Researcher: The target is a CULT domain-containing protein from Pseudomonadota: MQFVLNHYWFKKNEFETDKRFREERKEDLAKERSKKILCKYCKNHITNMDDAILVEDKHTHTFSNPAGYIYTINCYQSAPGCLVAGESTDEFSWFKGYDWQLAFCNSCHEHLGWLFTNGQQFYALISDRLSQDV

The starting nanobody, numbered sequentially, is: QVQLQESGGGLVQAGGSLRLSCAASRSISRFVFLNWYRQPPGMQRELVATITDTGWISYADSVKGRFTISRDRARNTVYLQMNSLKPEDTGVYYCNAKKYPPMSTEPDEYWGQGTQVTVSS

Predicted structure:
């Protein structure tokens, strides 16, 4: 396994022998594949570092909800490991012009954040409820 | 503040069917999760089926293909159709609902009193 020893975990481990596939490498190879973002509670694959985006010029935002709880969220273009539920509403929305719905881990159902929608969409996921694949 | 009441339990022979109902005292339209749990004799309560307000549905592996969760928003009722029942399905079945305050991660959670299902065999 001359894998670039990724300190990252993988769900899929294939390896047939394409001896030339070293192509990877390189690649930063490890970089993209190894940058999975997981549910902290059950380790379900939620999204990837490559899906990170800036919203209002920042990837990370800190907001409070109406009850005064503080959330630090990271923004992502997509999060296939989430299930989305709740009626869409703009009530108390942190991002002007966006409606939101709740986003949960689609495996263990822990609340991970919100899907914001405005013709376009993005996920705002609570950073301390996620973990990075090493 | 929201009351949930299950009905439809009872004694049934293996291979039979039952339909459980869970009537809510208020609209179920705002619940994000509507769940059925069961507690087999001497065991911990376990999740059986889930339906979200957006229509996403999930089942425990042990009941897939035999049980169907559904709801009637006009009647504020959640159903669990249980077919091909086995003695292992014996237990107290509970209705559960979760509602989330705006922008909150802490749900308001509601439970019914439970209804006994006994599958003899």

Modeller: All structures and binding changes here are computer predictions, with nothing measured at the bench.

Researcher: What happens with histidine in place of Ser29 in CDR1 and glycine in place of Asp53 in CDR2?

Modeller: Predicted binding is weaker. Ser29 only grazes the target's Glu87, whereas Asp53 hydrogen-bonds to the backbone of its Gly86 and Glu87. Glycine has no side chain to hold that loop, a plausible cost, but the mutant cannot be placed reliably and either mutation could be responsible.

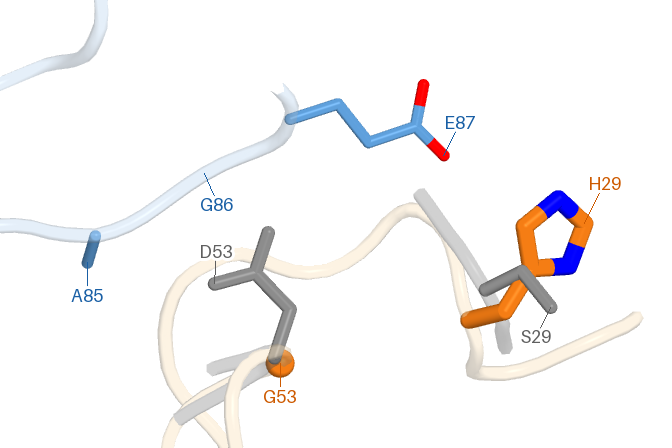
Glycine in place of Asp53 and histidine in place of Ser29 near the target's Gly86 and Glu87, with old side chains gray, new ones orange and target residues blue. Here and below, any dashes link polar atoms that lie close in one sampled model; the text goes by what most predictions agree on, which may be fewer bonds.

Researcher: And valine in place of Met103, in CDR3?

Modeller: Computed binding goes down. Met103 lies against the target's Pro66, Trp94, Trp100 and Trp114, and its backbone hydrogen-bonds to Asn65. The mutant's pose is uncertain, but short, branched valine probably cannot reach into that tryptophan cluster as flexible methionine does.

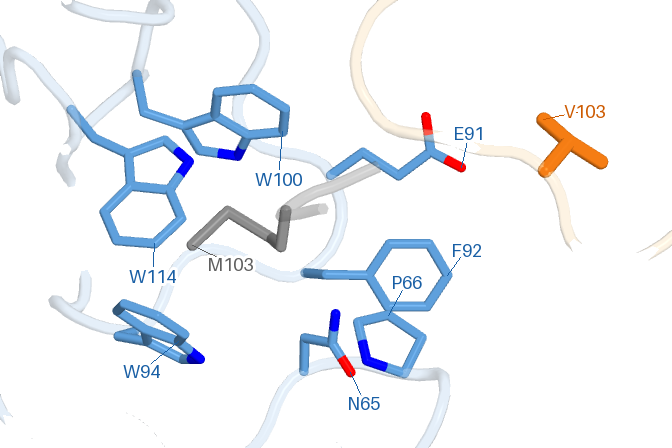
Valine in place of Met103, overlaid on the baseline pose, with the target's Trp94, Trp100 and Trp114.

Researcher: What about leucine in place of Trp56 in CDR2, with tyrosine in place of Pro102 in CDR3?

Modeller: That is a poorer predicted binder. Trp56 covers the target's Leu83 and His109, while the smaller leucine just brushes Val84. Tyrosine keeps proline's contact with the target's Phe92 and adds Pro66, but the binder's Thr54 loses its hydrogen bond to the backbone of Val84. The CDR2 losses may outweigh the added packing.

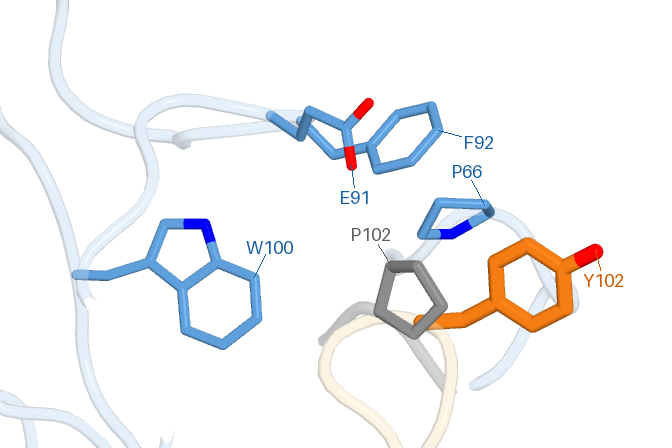
Tyrosine in place of Pro102, with the target's Pro66 and Phe92.

Researcher: How does serine in place of Thr54 fare?

Modeller: Predicted affinity decreases. Besides bonding to the target's Val84, Thr54 rests on its Ala85. Serine keeps the hydroxyl but lacks the methyl group, which may supply packing or steady the bond. No dependable pose emerges to confirm that.

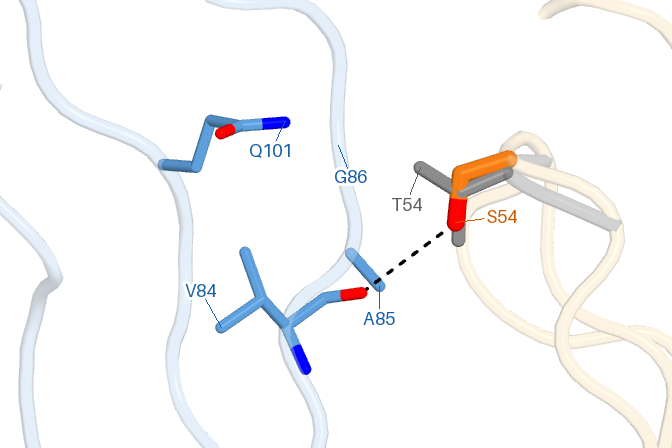
Serine in place of Thr54, with the target's Val84 and Ala85.

Researcher: Suppose CDR3 has histidine in place of Tyr100 and leucine in place of Pro102.

Modeller: The mutant is far less likely to bind, by the model, and its position is unresolved. Tyr100 sits on the target's hydrophobic Leu102 and Phe104, which may suit a smaller, more polar ring poorly. Removing proline, which touches the target's Phe92, could also alter the loop.

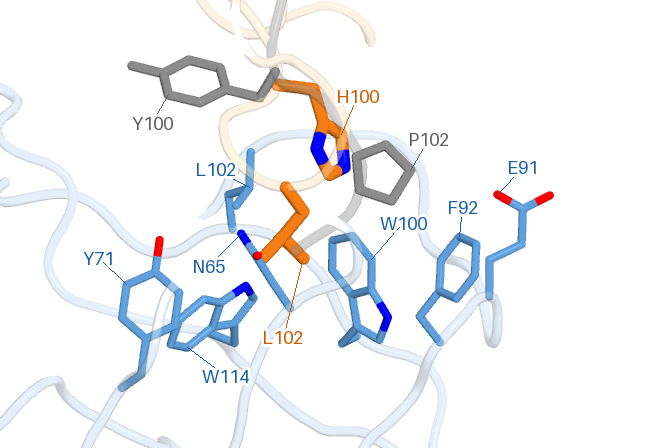
Histidine in place of Tyr100 and leucine in place of Pro102, with the target's Phe92, Trp100 and Leu102.

Researcher: What of tyrosine in place of Phe33 in CDR1, plus phenylalanine in place of Met103?

Modeller: Computed binding drops sharply. Phe33 meets the target's Phe104 and His109, where an added hydroxyl might be buried without a partner. A rigid ring might also fit methionine's site badly. With two mutations and no trustworthy pose, both explanations are tentative.

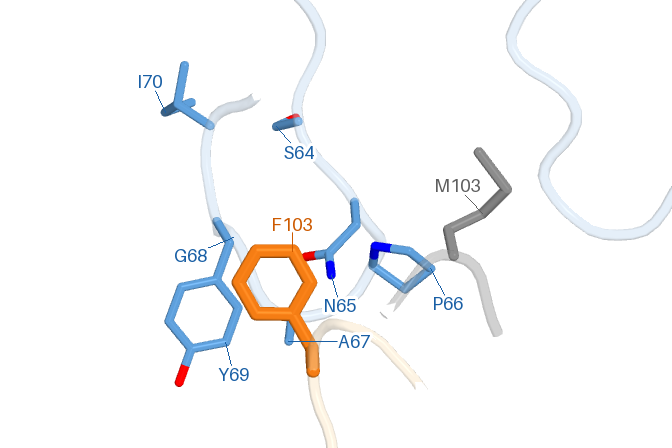
Phenylalanine in place of Met103, overlaid on the baseline pose, with the target's Asn65, Pro66 and Tyr69.

Researcher: And arginine in place of Phe33, with serine in place of Tyr100?

Modeller: Predicted binding is much weaker, and the model settles on no arrangement. Both original rings press on the target's Phe104. Trading them for a charge and a small polar group probably strips away hydrophobic cover.

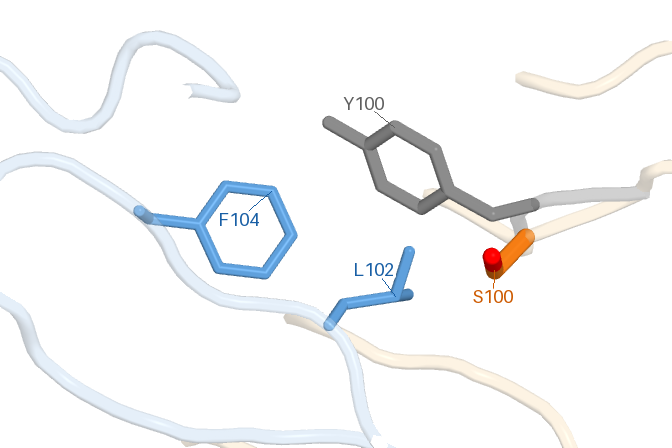
Serine in place of Tyr100, overlaid on the baseline pose, with the target's Leu102 and Phe104.

Researcher: What does aspartate in place of Tyr100 do alone?

Modeller: Predicted affinity decreases steeply, again without a reliable pose. This isolates the position: the target's Leu102 and Phe104 apparently favor a large ring over a short, charged side chain that is costly to bury. The histidine and serine mutants fit that reading.

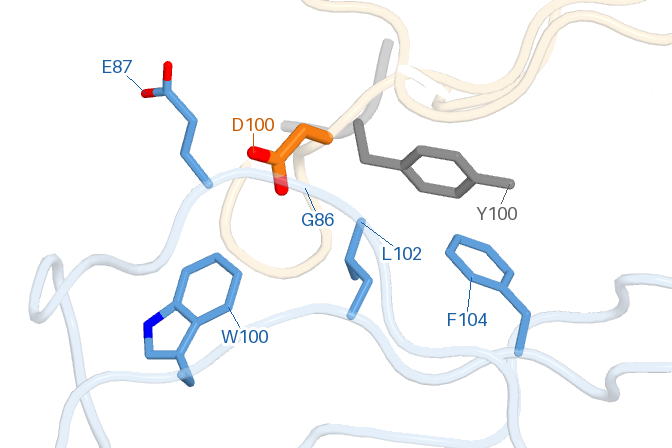
Aspartate in place of Tyr100, with the target's Trp100, Leu102 and Phe104.

Researcher: How about arginine in place of Val32 in CDR1 and asparagine in place of Ser104 in CDR3?

Modeller: It is a far poorer predicted binder. Val32 nestles among the target's Ala85, Leu102 and Phe104, while Ser104 makes only glancing contacts. A bulky charge in that nonpolar patch is the likelier cause, though the pose is uncertain and the mutations come together.

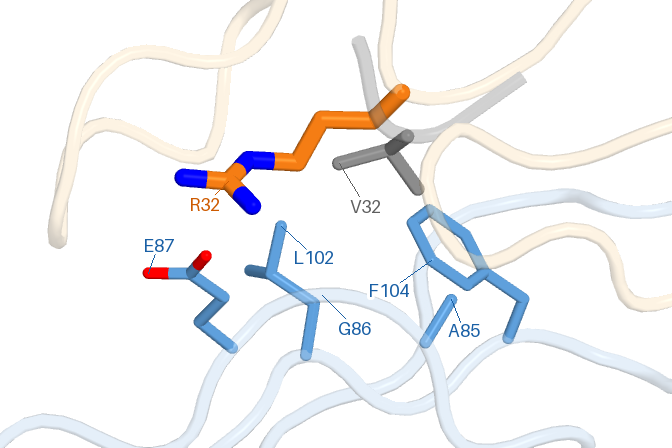
Arginine in place of Val32, with the target's Ala85, Leu102 and Phe104.

Researcher: What happens with asparagine in place of Pro102?

Modeller: Predicted affinity increases, so this becomes the baseline. Asparagine gives up proline's packing on the target's Phe92 and only skims its Asn65 and Pro66. The binder's Val32 also loses the target's Leu102. These contacts do not explain the gain.

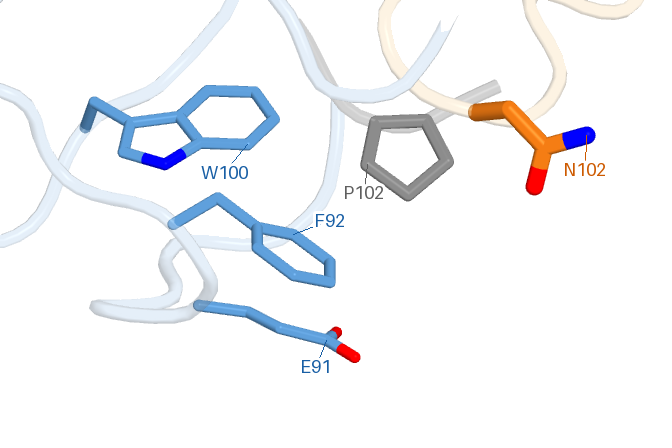
Asparagine in place of Pro102, with the target's Glu91, Phe92 and Trp100.

Researcher: On that baseline, what about leucine in place of Phe33 and threonine in place of Ser58 in CDR2?

Modeller: Computed binding goes up, and both mutations carry forward. Leucine keeps the target's Phe104 and His109 but lets go of Leu83, and neither residue at binder position 58 makes lasting contact. The nanobody shifts: its Val32 regains the target's Leu102, its framework Leu47 meets His109, and its Lys98 hydrogen-bonds to the His109 backbone. Thr54, Trp56 and Tyr100 each give up some packing. A smaller hydrophobic side chain may permit this seating, but neither mutation appears alone.

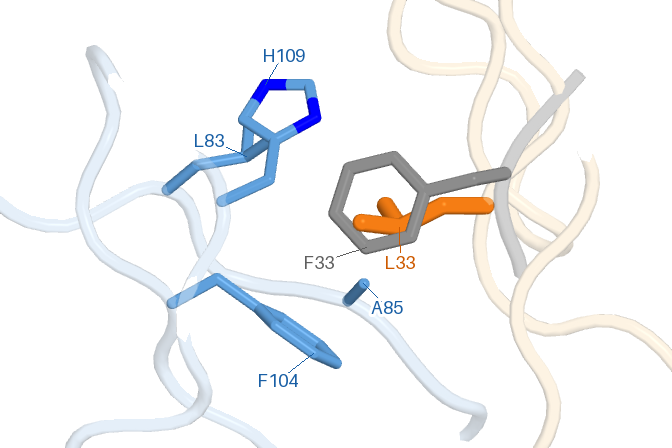
Leucine in place of Phe33, with the target's Leu83, Phe104 and His109.

Researcher: And serine in place of Arg30 in CDR1, with aspartate in place of Ser104?

Modeller: Predicted binding is far weaker. Binder position 30 has no stable contact either way, and aspartate packs on the target's Tyr69, which Ser104 hardly reaches. The pose moves, adding some packing elsewhere but breaking the Lys98 bond and separating the binder's Tyr100 and Pro101 from the target's Trp100 and Leu102, respectively. Those losses may be the cost.

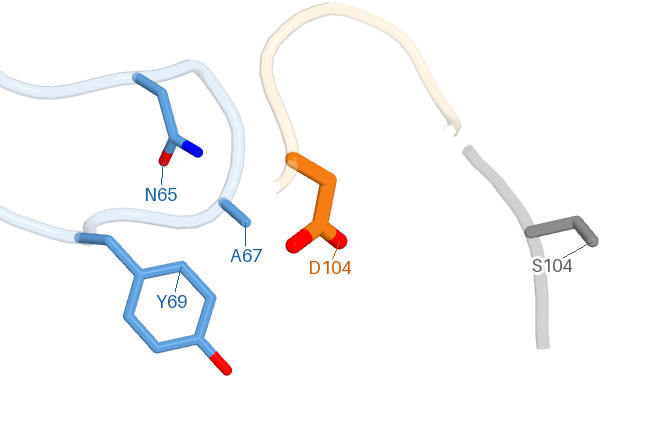
Aspartate in place of Ser104 near the target's Tyr69, with the baseline binder overlaid on the new pose.

Researcher: What if aspartate in place of Ser104 comes with arginine in place of Trp56?

Modeller: This mutant is more likely to bind, by the model, and becomes the baseline. Arginine packs on the target's Leu83, probably through its long hydrocarbon stem, where tryptophan has only slight contact in this pose. Aspartate, like serine, just grazes the target's Tyr69. The credit cannot be divided, but the previous loss now points toward removing Arg30.

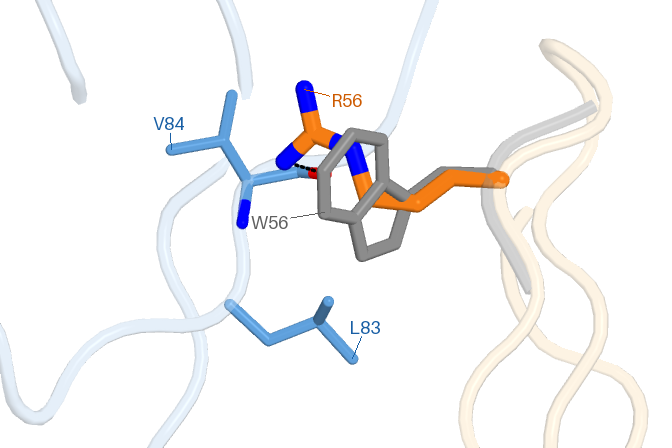
Arginine in place of Trp56, with the target's Leu83 and Val84.

Researcher: How does serine in place of Glu106, in CDR3, fare?

Modeller: Computed binding falls a long way, although neither side chain steadily touches the target. The nanobody repositions and gains a few contacts, including a hydrogen bond from its Thr50 to the target's His109. However, its Lys98 leaves His109 and its Thr54 leaves Glu87. Glutamate may help shape CDR3.

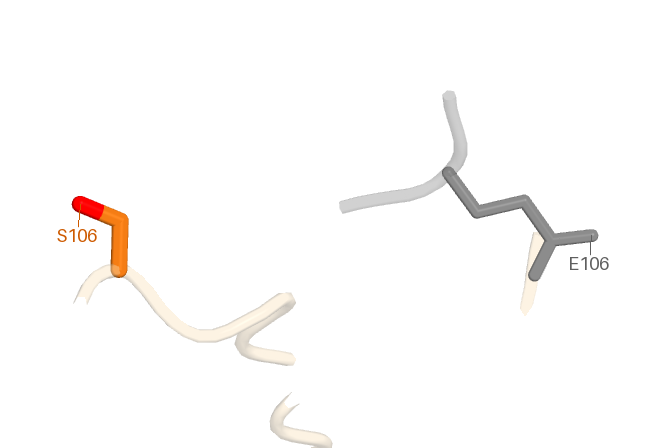
Serine in place of Glu106, with the baseline binder overlaid on the new pose and no target residue close enough to draw.

Researcher: And tyrosine in place of Asp108, in the same loop?

Modeller: It is a much poorer predicted binder. Neither residue holds a contact with the target, yet the binder's Lys98 again loses its bond to the target's His109. Perhaps the nearby negative charge helps orient the lysine.

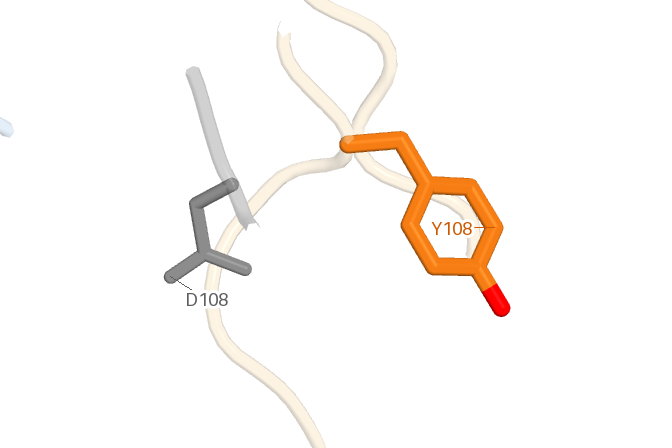
Tyrosine in place of Asp108, with no target residue close enough to draw.

Researcher: What does serine in place of Arg30 do by itself?

Modeller: Predicted affinity decreases greatly. The position stays off the interface, but the pose changes. The binder's Val32 gains the target's Ala85, while Thr54, Tyr100 and Pro101 lose the target's Glu87, Trp100 and His111, respectively. Arg30 seems to support the pose indirectly, which fits the earlier double mutant.

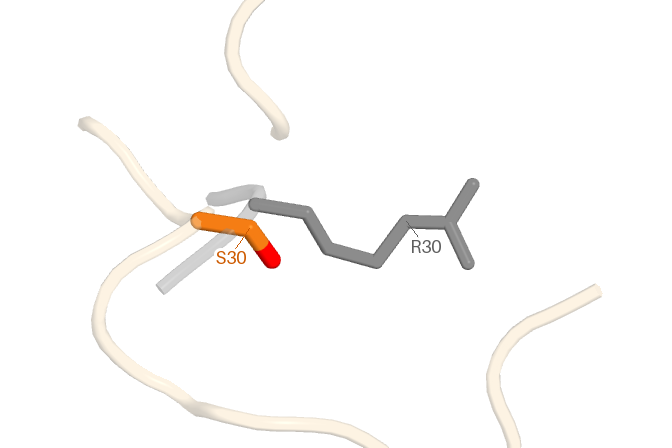
Serine in place of Arg30, with no target residue close enough to draw.

Researcher: Which design is best overall?

Modeller: The baseline carrying Leu33, Arg56, Thr58, Asn102 and Asp104. Its predicted binding is far stronger than at the start, and its interface is modelled with confidence. Its sequence is: QVQLQESGGGLVQAGGSLRLSCAASRSISRFVLLNWYRQPPGMQRELVATITDTGRITYADSVKGRFTISRDRARNTVYLQMNSLKPEDTGVYYCNAKKYPNMDTEPDEYWGQGTQVTVSS

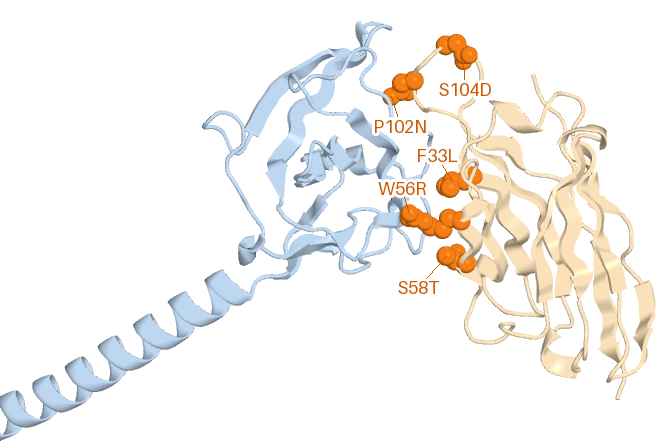
The final complex, with the target pale blue, the binder pale orange and side chains that differ from the start as orange spheres.

Researcher: So what does this target want from a binder?

Modeller: The predictions favor hydrophobic cover for the target's Trp100, Leu102 and Phe104, supplied by the binder's compact Val32 and Leu33, aromatic Tyr100 and neighboring Pro101. The target's His109 takes packing from the binder's Leu33, Leu47 and Thr50, and hydrogen bonds from Asn35 and Lys98.

Along the target's stretch from Leu83 to Glu87, they favor Thr52, Thr54 and long-stemmed Arg56 for packing, with Asp53 bonding to the backbone. At binder position 102 they favor polar asparagine, which in the final pose hydrogen-bonds to the target's Tyr71 and, through its backbone, to Asn65.

They disfavor charged or small polar side chains on the hydrophobic patch, and shortening the binder's Thr54 or Met103. They also favor keeping its Arg30, Glu106 and Asp108, since replacing each greatly weakens predicted binding even though none steadily touches the target.